The target is a DUF2199 domain-containing protein from Pseudoxanthomonas winnipegensis: MVAIFEFTCSCCGKRHEGSPSFGYKAPMHYEVLSEQDKQSLATLTDDLCEIDSPEGTDYFARVVLVLPIHGVEEPFLWGVWVSLSEESFARYTSTWGEHDESDSYFGWFSNRLPYYPDTINLKTNIRPRNGGLRPYLELEPSPHLLATHYFEGLSIQEAQRIAEEVMHGGS

The starting design is a 78-residue minibinder: QNLFPDLGFSPEAVAGIKSPDAAAFEFLKAKVKRLRGGEISEELKADLRRAAEKLRELESSDPELRELRELIEEILRR

Modelled complex:
């Protein structure tokens, strides 16, 4: 039997239906910049970011982290950013949408997710997708709770707790 | 909530179907505009040359691509 995720929110009492999908407009590294520095040092679009500071240039791509939910057809999705080496960023952006299925680029998790211990700099590999789709993020194994959820999936109850934390803030 | 301005309960909010060509061109355009008037590194010049070549292959179908290619070539001549 295939199920659709749903729950009644303990905070507001509203019923929510459909698996959660939450996305960030920028990497944390962009969001912490002053407005002046955003204008003078950074280039940000819907899918790519570059921050050019005196210490060096940082490169980022927007990707999708998929967390399966046990017993539910549609997964929990996170739209997040990953930092990439200059070489990887250059290769990723020069394919112009014609990626080989074996392409993979090492990078570092670049958003702080609520609910979880600090997610910054978790090791990742991004896997591009053809057809105009954002790459998947593949987490490397580690003891971090997000990695546990990535490899083992979420219970419905855990998915609900995460969604409530995102929508209404911490307990 | 203050840290997650695009958050929602929708696969569309995350999956965001985009043409890969459009994403790379949007980024290149934004970068060129930010760097106008400044010195252009050899690394950036190499990237711009590759972009101009790709744009020449594609521009007959979209006048905005021709305008971007022409801007890039003007920058490369500096």
């Amino acid at each position: 039997m295939v199920a659709i995720f749903e729950f009644t929110c303990s905070c507001c009492g509203k019923r929510h239906e459909g698996s959660p999908s939450f996305g960030y407009k920028a990497p944390m590294h962009y969001e912490v910049l002053s407005e002046q520095d955003k204008q003078s040092l950074a280039t940000l679009t819907d899918d790519l970011c570059e921050i050019d500071s005196p210490e060096g240039t940082d490169y980022f791509a927007r990707v999708v982290l998929v967390l399966p939910i046990h017993g539910v057809e549609e997964p929990f999705l996170w739209g997040v950013w990953v930092s990439l080496s200059e070489e990887s960023f250059a290769r990723y952006t020069s394919t112009w949408g014609e990626h080989d299925e074996s392409d993979s680029y090492f990078g570092w998790f670049s958003n702080r997710l609520p609910y979880y211990p600090d997610t910054i700099n978790l090791k990742t590999n991004i896997r591009p997708r053809n057809g105009g789709l954002r790459p998947y993020l593949e987490l490397e194994p580690s003891p971090h709770l997000l990695a546990t959820h990535y490899f083992e999936g979420l219970s419905i109850q855990e998915a609900q707790r995460i969604a409530e934390e995102v929508m209404h803030g911490g307990s | 909530q203050n840290l997650f301005p695009d958050l929602g309960f929708s696969p569309e909010a995350v999956a965001g179907i985009k043409s890969p060509d459009a994403a790379a061109f949007e980024f290149l355009k934004a970068k060129v505009k930010r760097l106008r008037g400044g010195e252009i590194s050899e690394e950036l010049k190499a990237d711009l040359r590759r972009a101009a070549e790709k744009l020449r292959e594609l521009e007959s179908s979209d006048p905005e691509l021709r305008e971007l290619r022409e801007l890039i070539e003007e920058i490369l001549r500096r």

The binder's N-terminal segment lies along the target's Ser21 to Lys25, and the following loop passes target Gly132 to Arg134. Its third helix crosses target Trp96 and the stretch from Ser40 to Glu50. All structures here are computed, so every effect on binding is a prediction, not a measurement.

The first mutant is F4L/F25Y. Binder Phe4 rests on target Tyr24 and Pro114, and Phe25, in the third helix, on target Trp96. The mutant comes out behind in the prediction and has no reliable pose. Leucine may fit less well than a flat ring, but the two mutations cannot be separated.

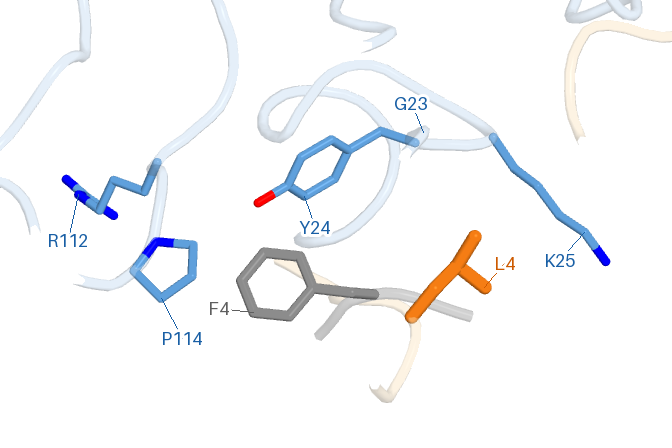
F4L near target Tyr24 and Pro114, with the old side chain gray, the new one orange and target residues blue. Dashes in these pictures mark polar contacts in a single prediction; the description keeps to bonds found in a majority of the models.

P5V/D6E/E26D/F27I alters two regions. In the first helix, Pro5 touches target Lys25 and Asp6 forms a salt bridge with it. In the third, Glu26 grazes target Thr45, while Phe27 sits among target Thr43, Thr45, Leu48, Cys49, Glu50 and Phe89. Predicted binding is much weaker, with no dependable placement. Losing the ring that fills this pocket is a plausible cause.

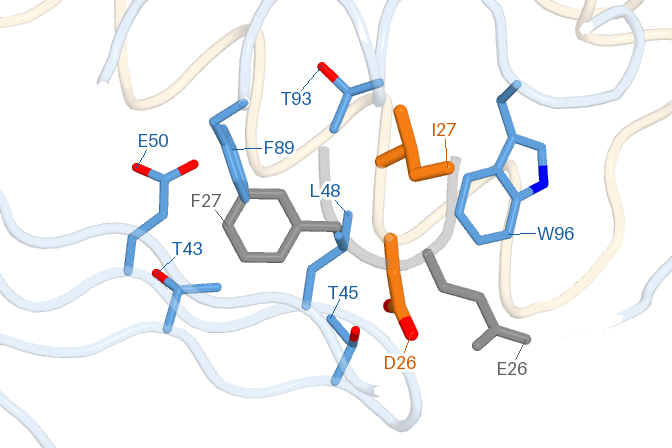
F27I and E26D near target Thr43, Thr45, Leu48, Glu50 and Phe89.

S10L/F27V changes the same pocket residue along with Ser10, a loop residue whose backbone hydrogen-bonds to target Ser21. The mutant is far less likely to bind, by the model, which cannot place it with confidence. Valine, like isoleucine, is greasy but branches near the backbone and probably lacks the ring's reach.

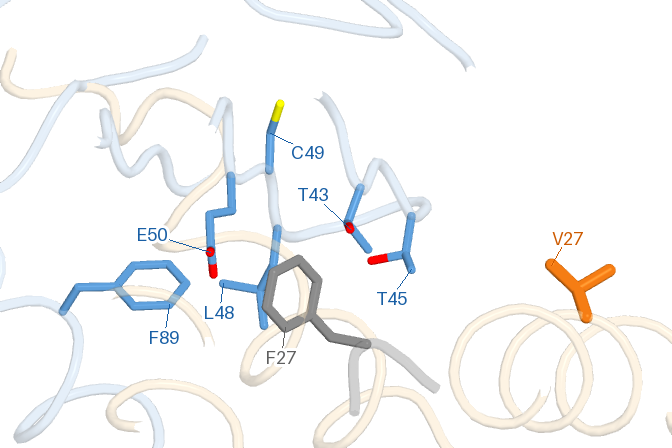
F27V among target Thr43, Leu48, Cys49, Glu50 and Phe89.

D6N/V14L/A52I/K54A replaces the Asp6 that pairs with target Lys25, and Val14, which lies against target Ser21, Phe22 and Val64 and bonds to Arg134 through its backbone. In the fourth helix, Ala52 has no lasting contact and Lys54 touches target Trp96. Predicted binding is about the same, and the starting design stays. The pose shifts, and none of the new residues holds a steady contact, which suggests that the old contacts are dispensable.

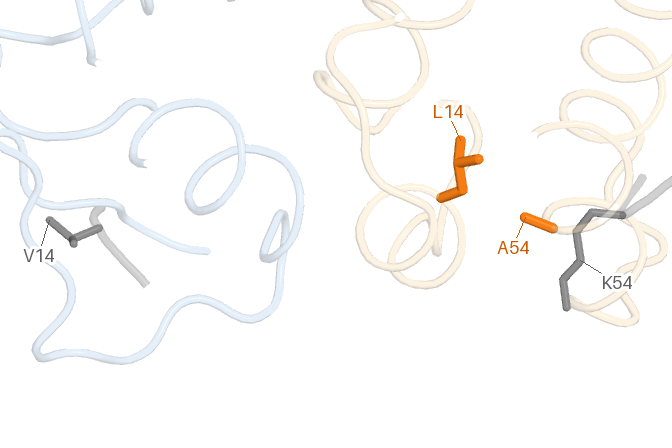
V14L and K54A, with no target residue close enough to draw.

In P20H/K54M, Lys54 again gives up its side chain beside target Trp96, and the third helix loses Pro20, which nestles against target Gly97 and Gly132. The modelled interface deteriorates and the pose becomes uncertain. Since alanine was tolerated at position 54, suspicion falls on the histidine, as compact proline suits both a helix start and a close approach to glycines.

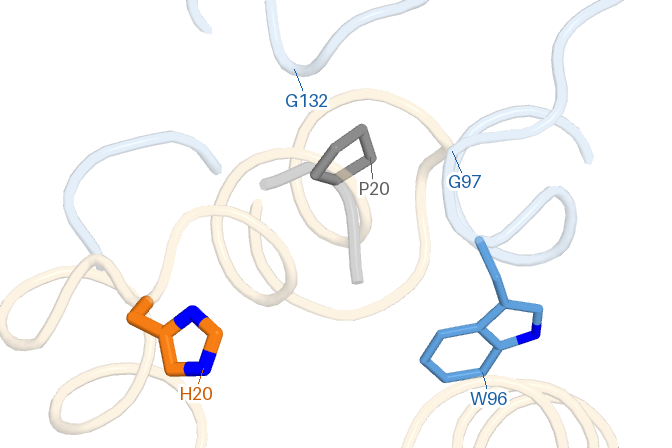
P20H near target Trp96, Gly97 and Gly132.

F4H/L44Q exchanges the ring on target Tyr24 and Pro114 and replaces Leu44, a fourth-helix residue with no steady target contact. This mutant comes out ahead in the prediction and becomes the working design. His4 makes a backbone hydrogen bond with target Gly23 and leans on Lys25, Gln44 bonds to target Asp52, and binder Asn2 reaches target Glu31. An amide suits the acidic surface facing position 44, though either mutation could supply the gain.

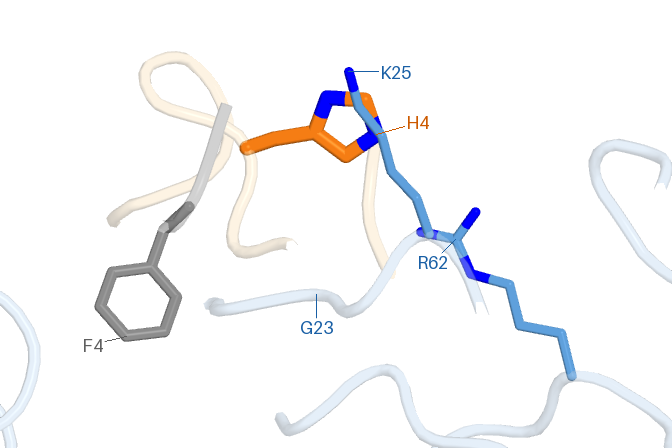
F4H beside target Gly23, Lys25 and Arg62.

A23Y/F27H/R34L/D47Q takes in the pocket residue Phe27, Ala23 against target Asp47, and the binder's own Asp47 near the like charge of target Glu86. It also removes Arg34, which bonds to the target's backbone at Ser40, Leu41 and Ala42, to Thr43, and through salt bridges to Glu50 and Asp52. Predicted binding is far weaker, and no trustworthy pose emerges. Leucine cannot make arginine's bonds, and histidine is smaller and more polar than phenylalanine, so both are suspects.

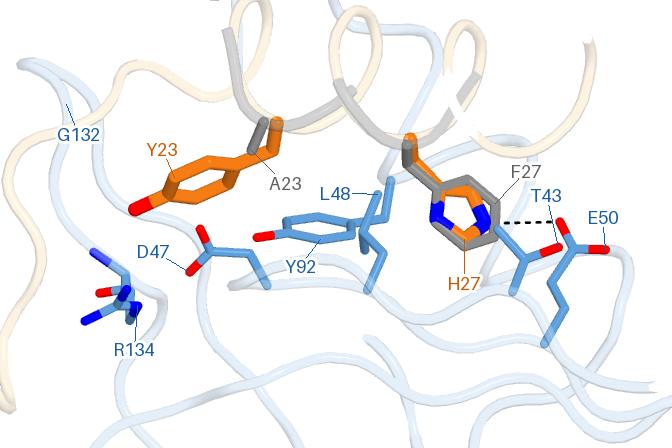
F27H and A23Y near target Thr43, Asp47, Leu48 and Glu50.

A24S/F25Y adds a hydroxyl to each of two third-helix residues touching target Trp96. The prediction is essentially level, and the working design stands. Both still touch Trp96, and Ser24 bonds to the backbone of target Thr93, while binder Asp21 loses its bond to target Gly97. Tyrosine seems acceptable at position 25, pointing tentatively to F4L in the first mutant.

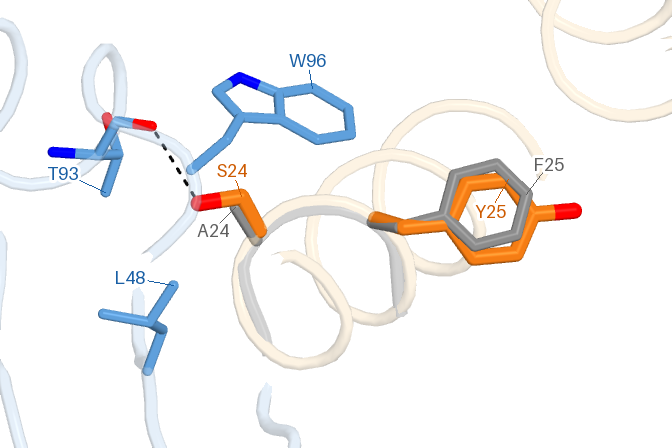
A24S and F25Y near target Leu48, Thr93 and Trp96.

D21S/F27R replaces Asp21, which touches target Trp96 and bonds to the Gly97 backbone, together with Phe27 in its pocket. The modelled interface deteriorates sharply, leaving no credible pose. Even with target Glu50 nearby, a charged side chain is probably costly to bury beside target Leu48 and Phe89.

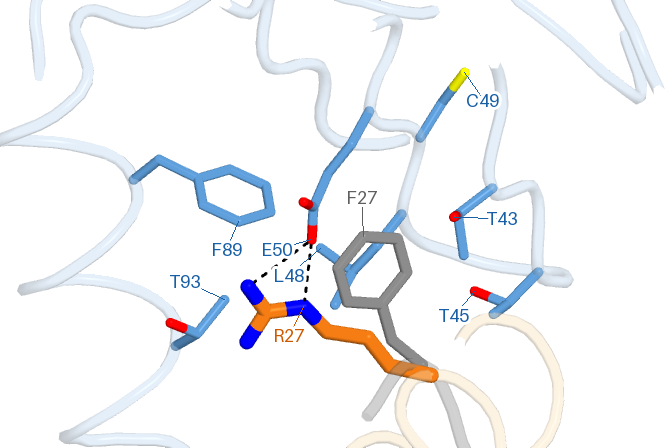
R replacing F in F27R, among target Thr43, Leu48, Glu50 and Phe89.

S19L/R34Y changes Ser19, a loop residue that brushes target Gly132, and Arg34, with its bonds from target Ser40 to Asp52. The mutant falls far behind in the prediction and cannot be placed reliably. Tyrosine has neither the charge nor the multiple hydrogen-bond donors of arginine, which likely explains much of the loss.

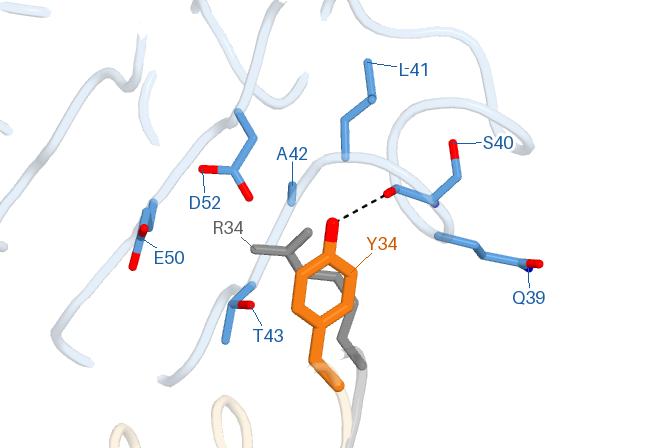
R34Y near target Ser40, Leu41, Ala42, Glu50 and Asp52.

L3F/L7N concerns the N-terminal segment, where Leu3 lies on target Tyr24 and Val166 and Leu7 only skims target Ser21 and Phe22. Predicted binding is stronger, and both mutations enter the working design. Phe3 rests on Tyr24, Asn7 has no steady contact, and binder Asn2 leaves target Glu31. Pairing two aromatic rings may help, but the contacts do not clearly explain the gain.

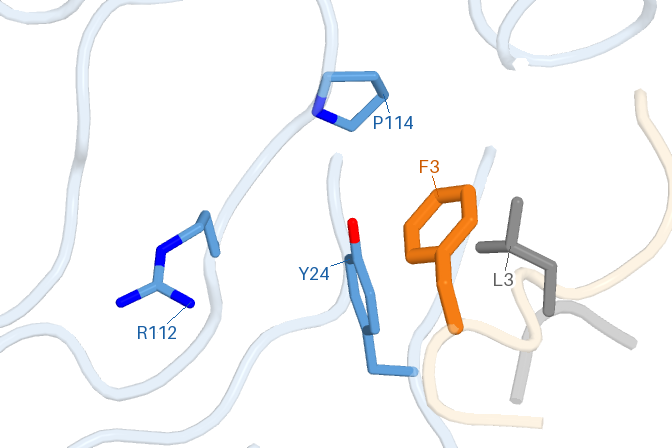
L3F near target Tyr24, Arg112 and Pro114.

A15Q/I17V/A24F follows. Ala15, in the second helix, shares a backbone hydrogen bond with target Arg134, Ile17 lightly touches target Gly132 and Leu133, and Ala24 meets target Trp96. The modelled interface improves, making this the working design. Gln15 keeps the backbone bond while reaching target Leu77 and Arg129, Val17 bonds to the Gly132 backbone, and Phe24 covers target Thr93 and Trp96. Binder Glu43 and Gln44 also gain bonds to target Tyr59 and Glu50, respectively. The larger residues at 15 and 24 plausibly use surface that alanine left open.

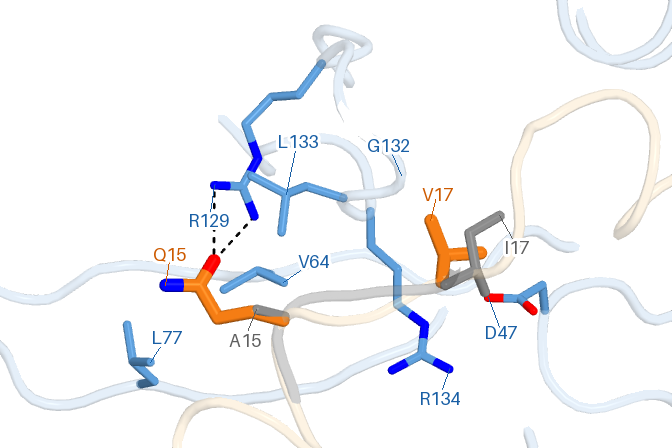
A15Q and I17V near target Leu77, Arg129, Gly132 and Arg134.

F3M/K31T replaces Phe3, now only glancing off target Tyr24, and third-helix Lys31, which lies along target Thr43 and forms a salt bridge with Glu50. By the model, this mutant is less likely to bind. Met3 moves onto target Glu31, Thr31 scarcely reaches Thr43 or Glu50, and binder Phe9 loses some packing. The missing salt bridge is a reasonable explanation, though it is not isolated.

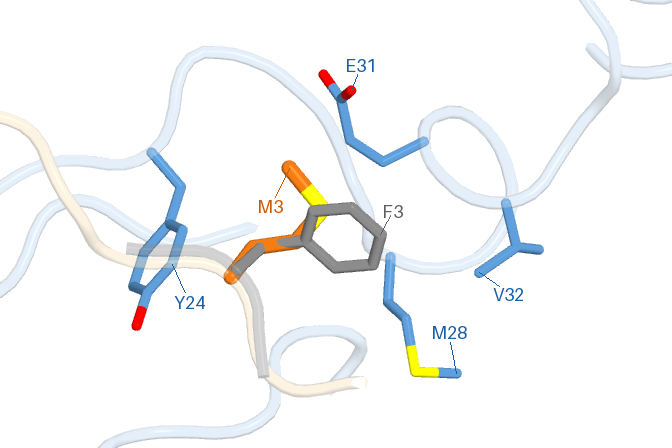
F3M near target Tyr24, Met28, Glu31 and Val32.

F9Q/F27Y/E43R involves the pocket residue Phe27 and first-helix Phe9, which covers target Phe5 and His16 to Pro20. Glu43, in the fourth helix, touches target Thr57 and Glu86 and bonds to Tyr59. Predicted binding is weaker. The pose shifts, Gln9 holds no steady contact, and Arg43 makes only slight ones despite the acidic Glu86. Tyr27 stays in the pocket and bonds to target Glu50. The loss is milder than with the other replacements at 27, perhaps because the six-membered ring survives.

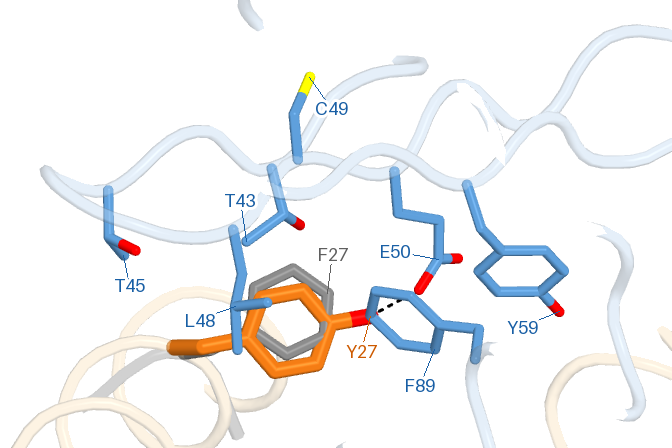
F27Y among target Thr43, Leu48, Glu50 and Phe89.

H4R/P5S/F9E/P11A changes Phe9 on that same patch, His4 and Pro5, which skim target Phe22 to Tyr24, and Pro11, which touches target Ser19. The mutant is neither ahead nor behind in the prediction and is not kept. Arg4 and Ser5 make little contact, but Glu9 forms salt bridges with target Lys25 and Arg62, and both it and Ala11 bond to target Ser21 through their backbones. Charge pairing appears able to offset the lost aromatic packing.

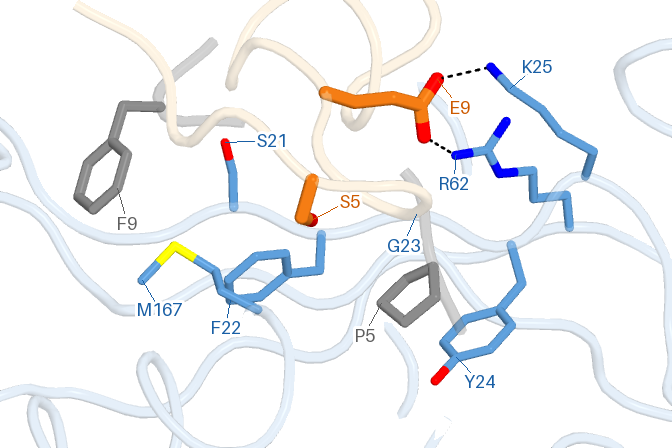
F9E and P5S near target Ser21, Phe22, Lys25 and Arg62.

F24Y/R34E adds a hydroxyl to the ring on target Thr93 and Trp96 and reverses the charge of Arg34, the partner of target Glu50, Asp52 and the Ser40 to Ala42 backbone. The modelled interface deteriorates greatly. Tyr24 keeps the old contacts, whereas Glu34 retains only Thr43, and binder Lys31 loses packing too. An acid facing carbonyl oxygens and other acids is the likely cause.

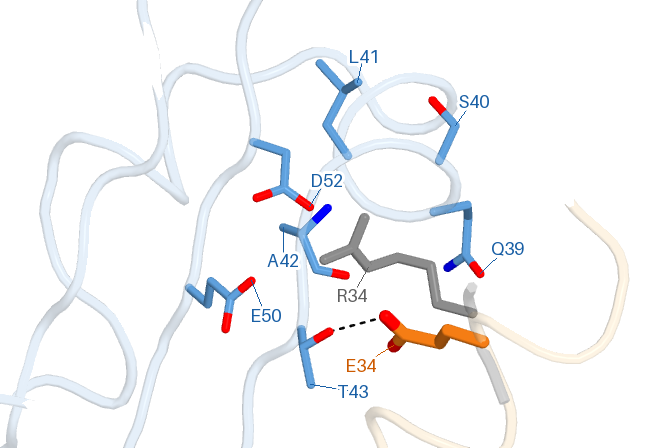
R34E near target Ser40, Ala42, Thr43, Glu50 and Asp52.

A30S/K31A/R50E changes Ala30, which grazes target Thr43 and Thr45, and two salt-bridging residues, Lys31 with target Glu50 and fourth-helix Arg50 with target Glu86. Predicted binding is much weaker. Ser30 remains marginal, Ala31 only brushes Thr43, and the binder's new glutamate has no steady partner. Stripping positive charge from this acidic face probably accounts for the drop.

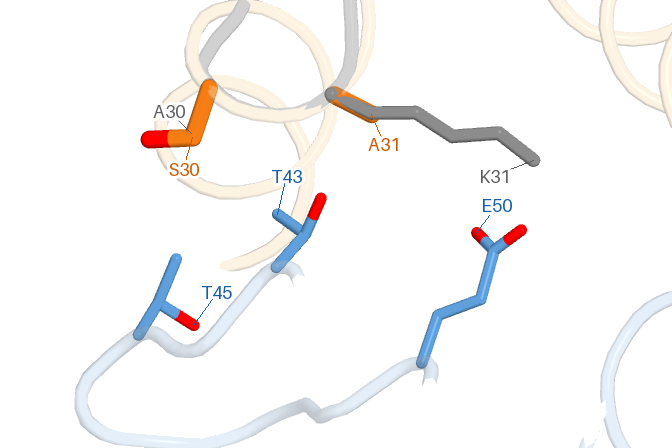
K31A and A30S near target Thr43, Thr45 and Glu50.

P11A/G16R/V17I/L71A replaces Pro11 on target Ser19, Gly16 loosely beside target Gly132 and Arg134, and Val17, backbone-bonded to Gly132. Leu71, in the fifth helix, has no steady target contact. The mutant is more likely to bind, by the model, and becomes the working design. Arg16 bonds to the target's Gly131 backbone and to Arg134. Ile17 keeps the Gly132 bond and fits among target Asp47, Trp96, Leu133 and Arg134, while Ala11 and Ala71 add little contact. The loop pair probably matters most. Isoleucine made far less contact here earlier, so its fit seems to depend on its neighbours.

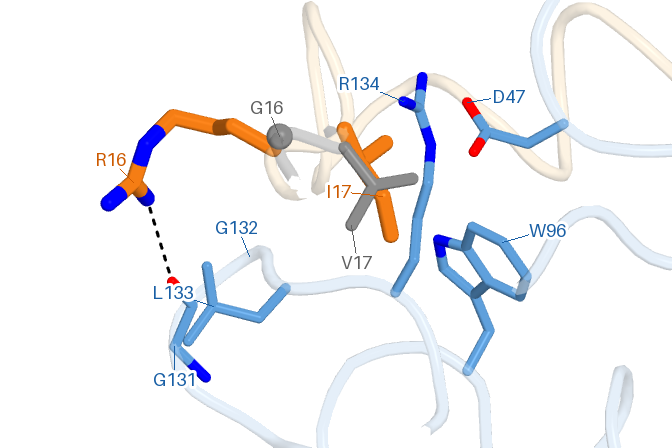
V17I and G16R near target Asp47, Trp96, Gly131, Gly132 and Arg134.

This design is the best overall, far ahead of the start in the prediction and with a confidently modelled interface: QNFHPDNGFSAEAVQRIKSPDAAFFEFLKAKVKRLRGGEISEEQKADLRRAAEKLRELESSDPELRELREAIEEILRR

It carries L3F/F4H/L7N/P11A/A15Q/G16R/A24F/L44Q/L71A, with position 17 back to isoleucine.

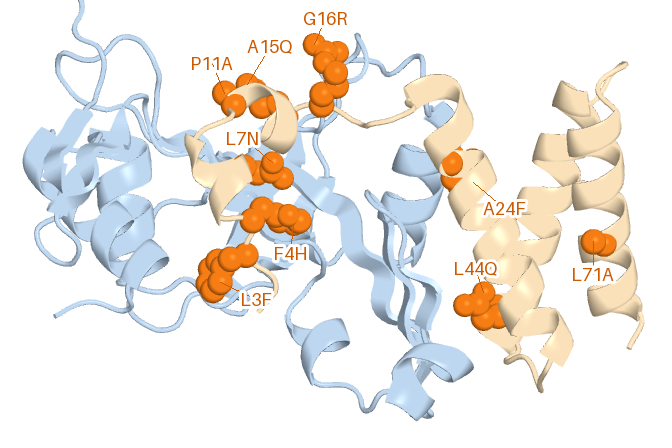
The final complex, with the target pale blue, the binder pale orange and side chains that differ from the start as orange spheres.

The predictions favor phenylalanine at binder position 27, in the pocket by target Leu48 and Phe89, and arginine at 34, against the target's Ser40 to Ala42 backbone and Asp52. Every mutant altering either fares worse, although always alongside other mutations. Lys31 and Arg50 suit target Glu50 and Glu86, and Gln44 offers hydrogen bonds to the same acidic face.

Around the target's Arg129 to Arg134 loop and Trp96, the predictions favor long polar side chains at binder positions 15 and 16, isoleucine at 17, proline at 20 and an aromatic ring at 24. The N-terminal segment is more permissive, with either phenylalanine or glutamate workable at 9. They disfavor branched aliphatic or polar replacements for Phe27, neutral or acidic residues at 34, short side chains at 31, and trading Arg50 for an acid.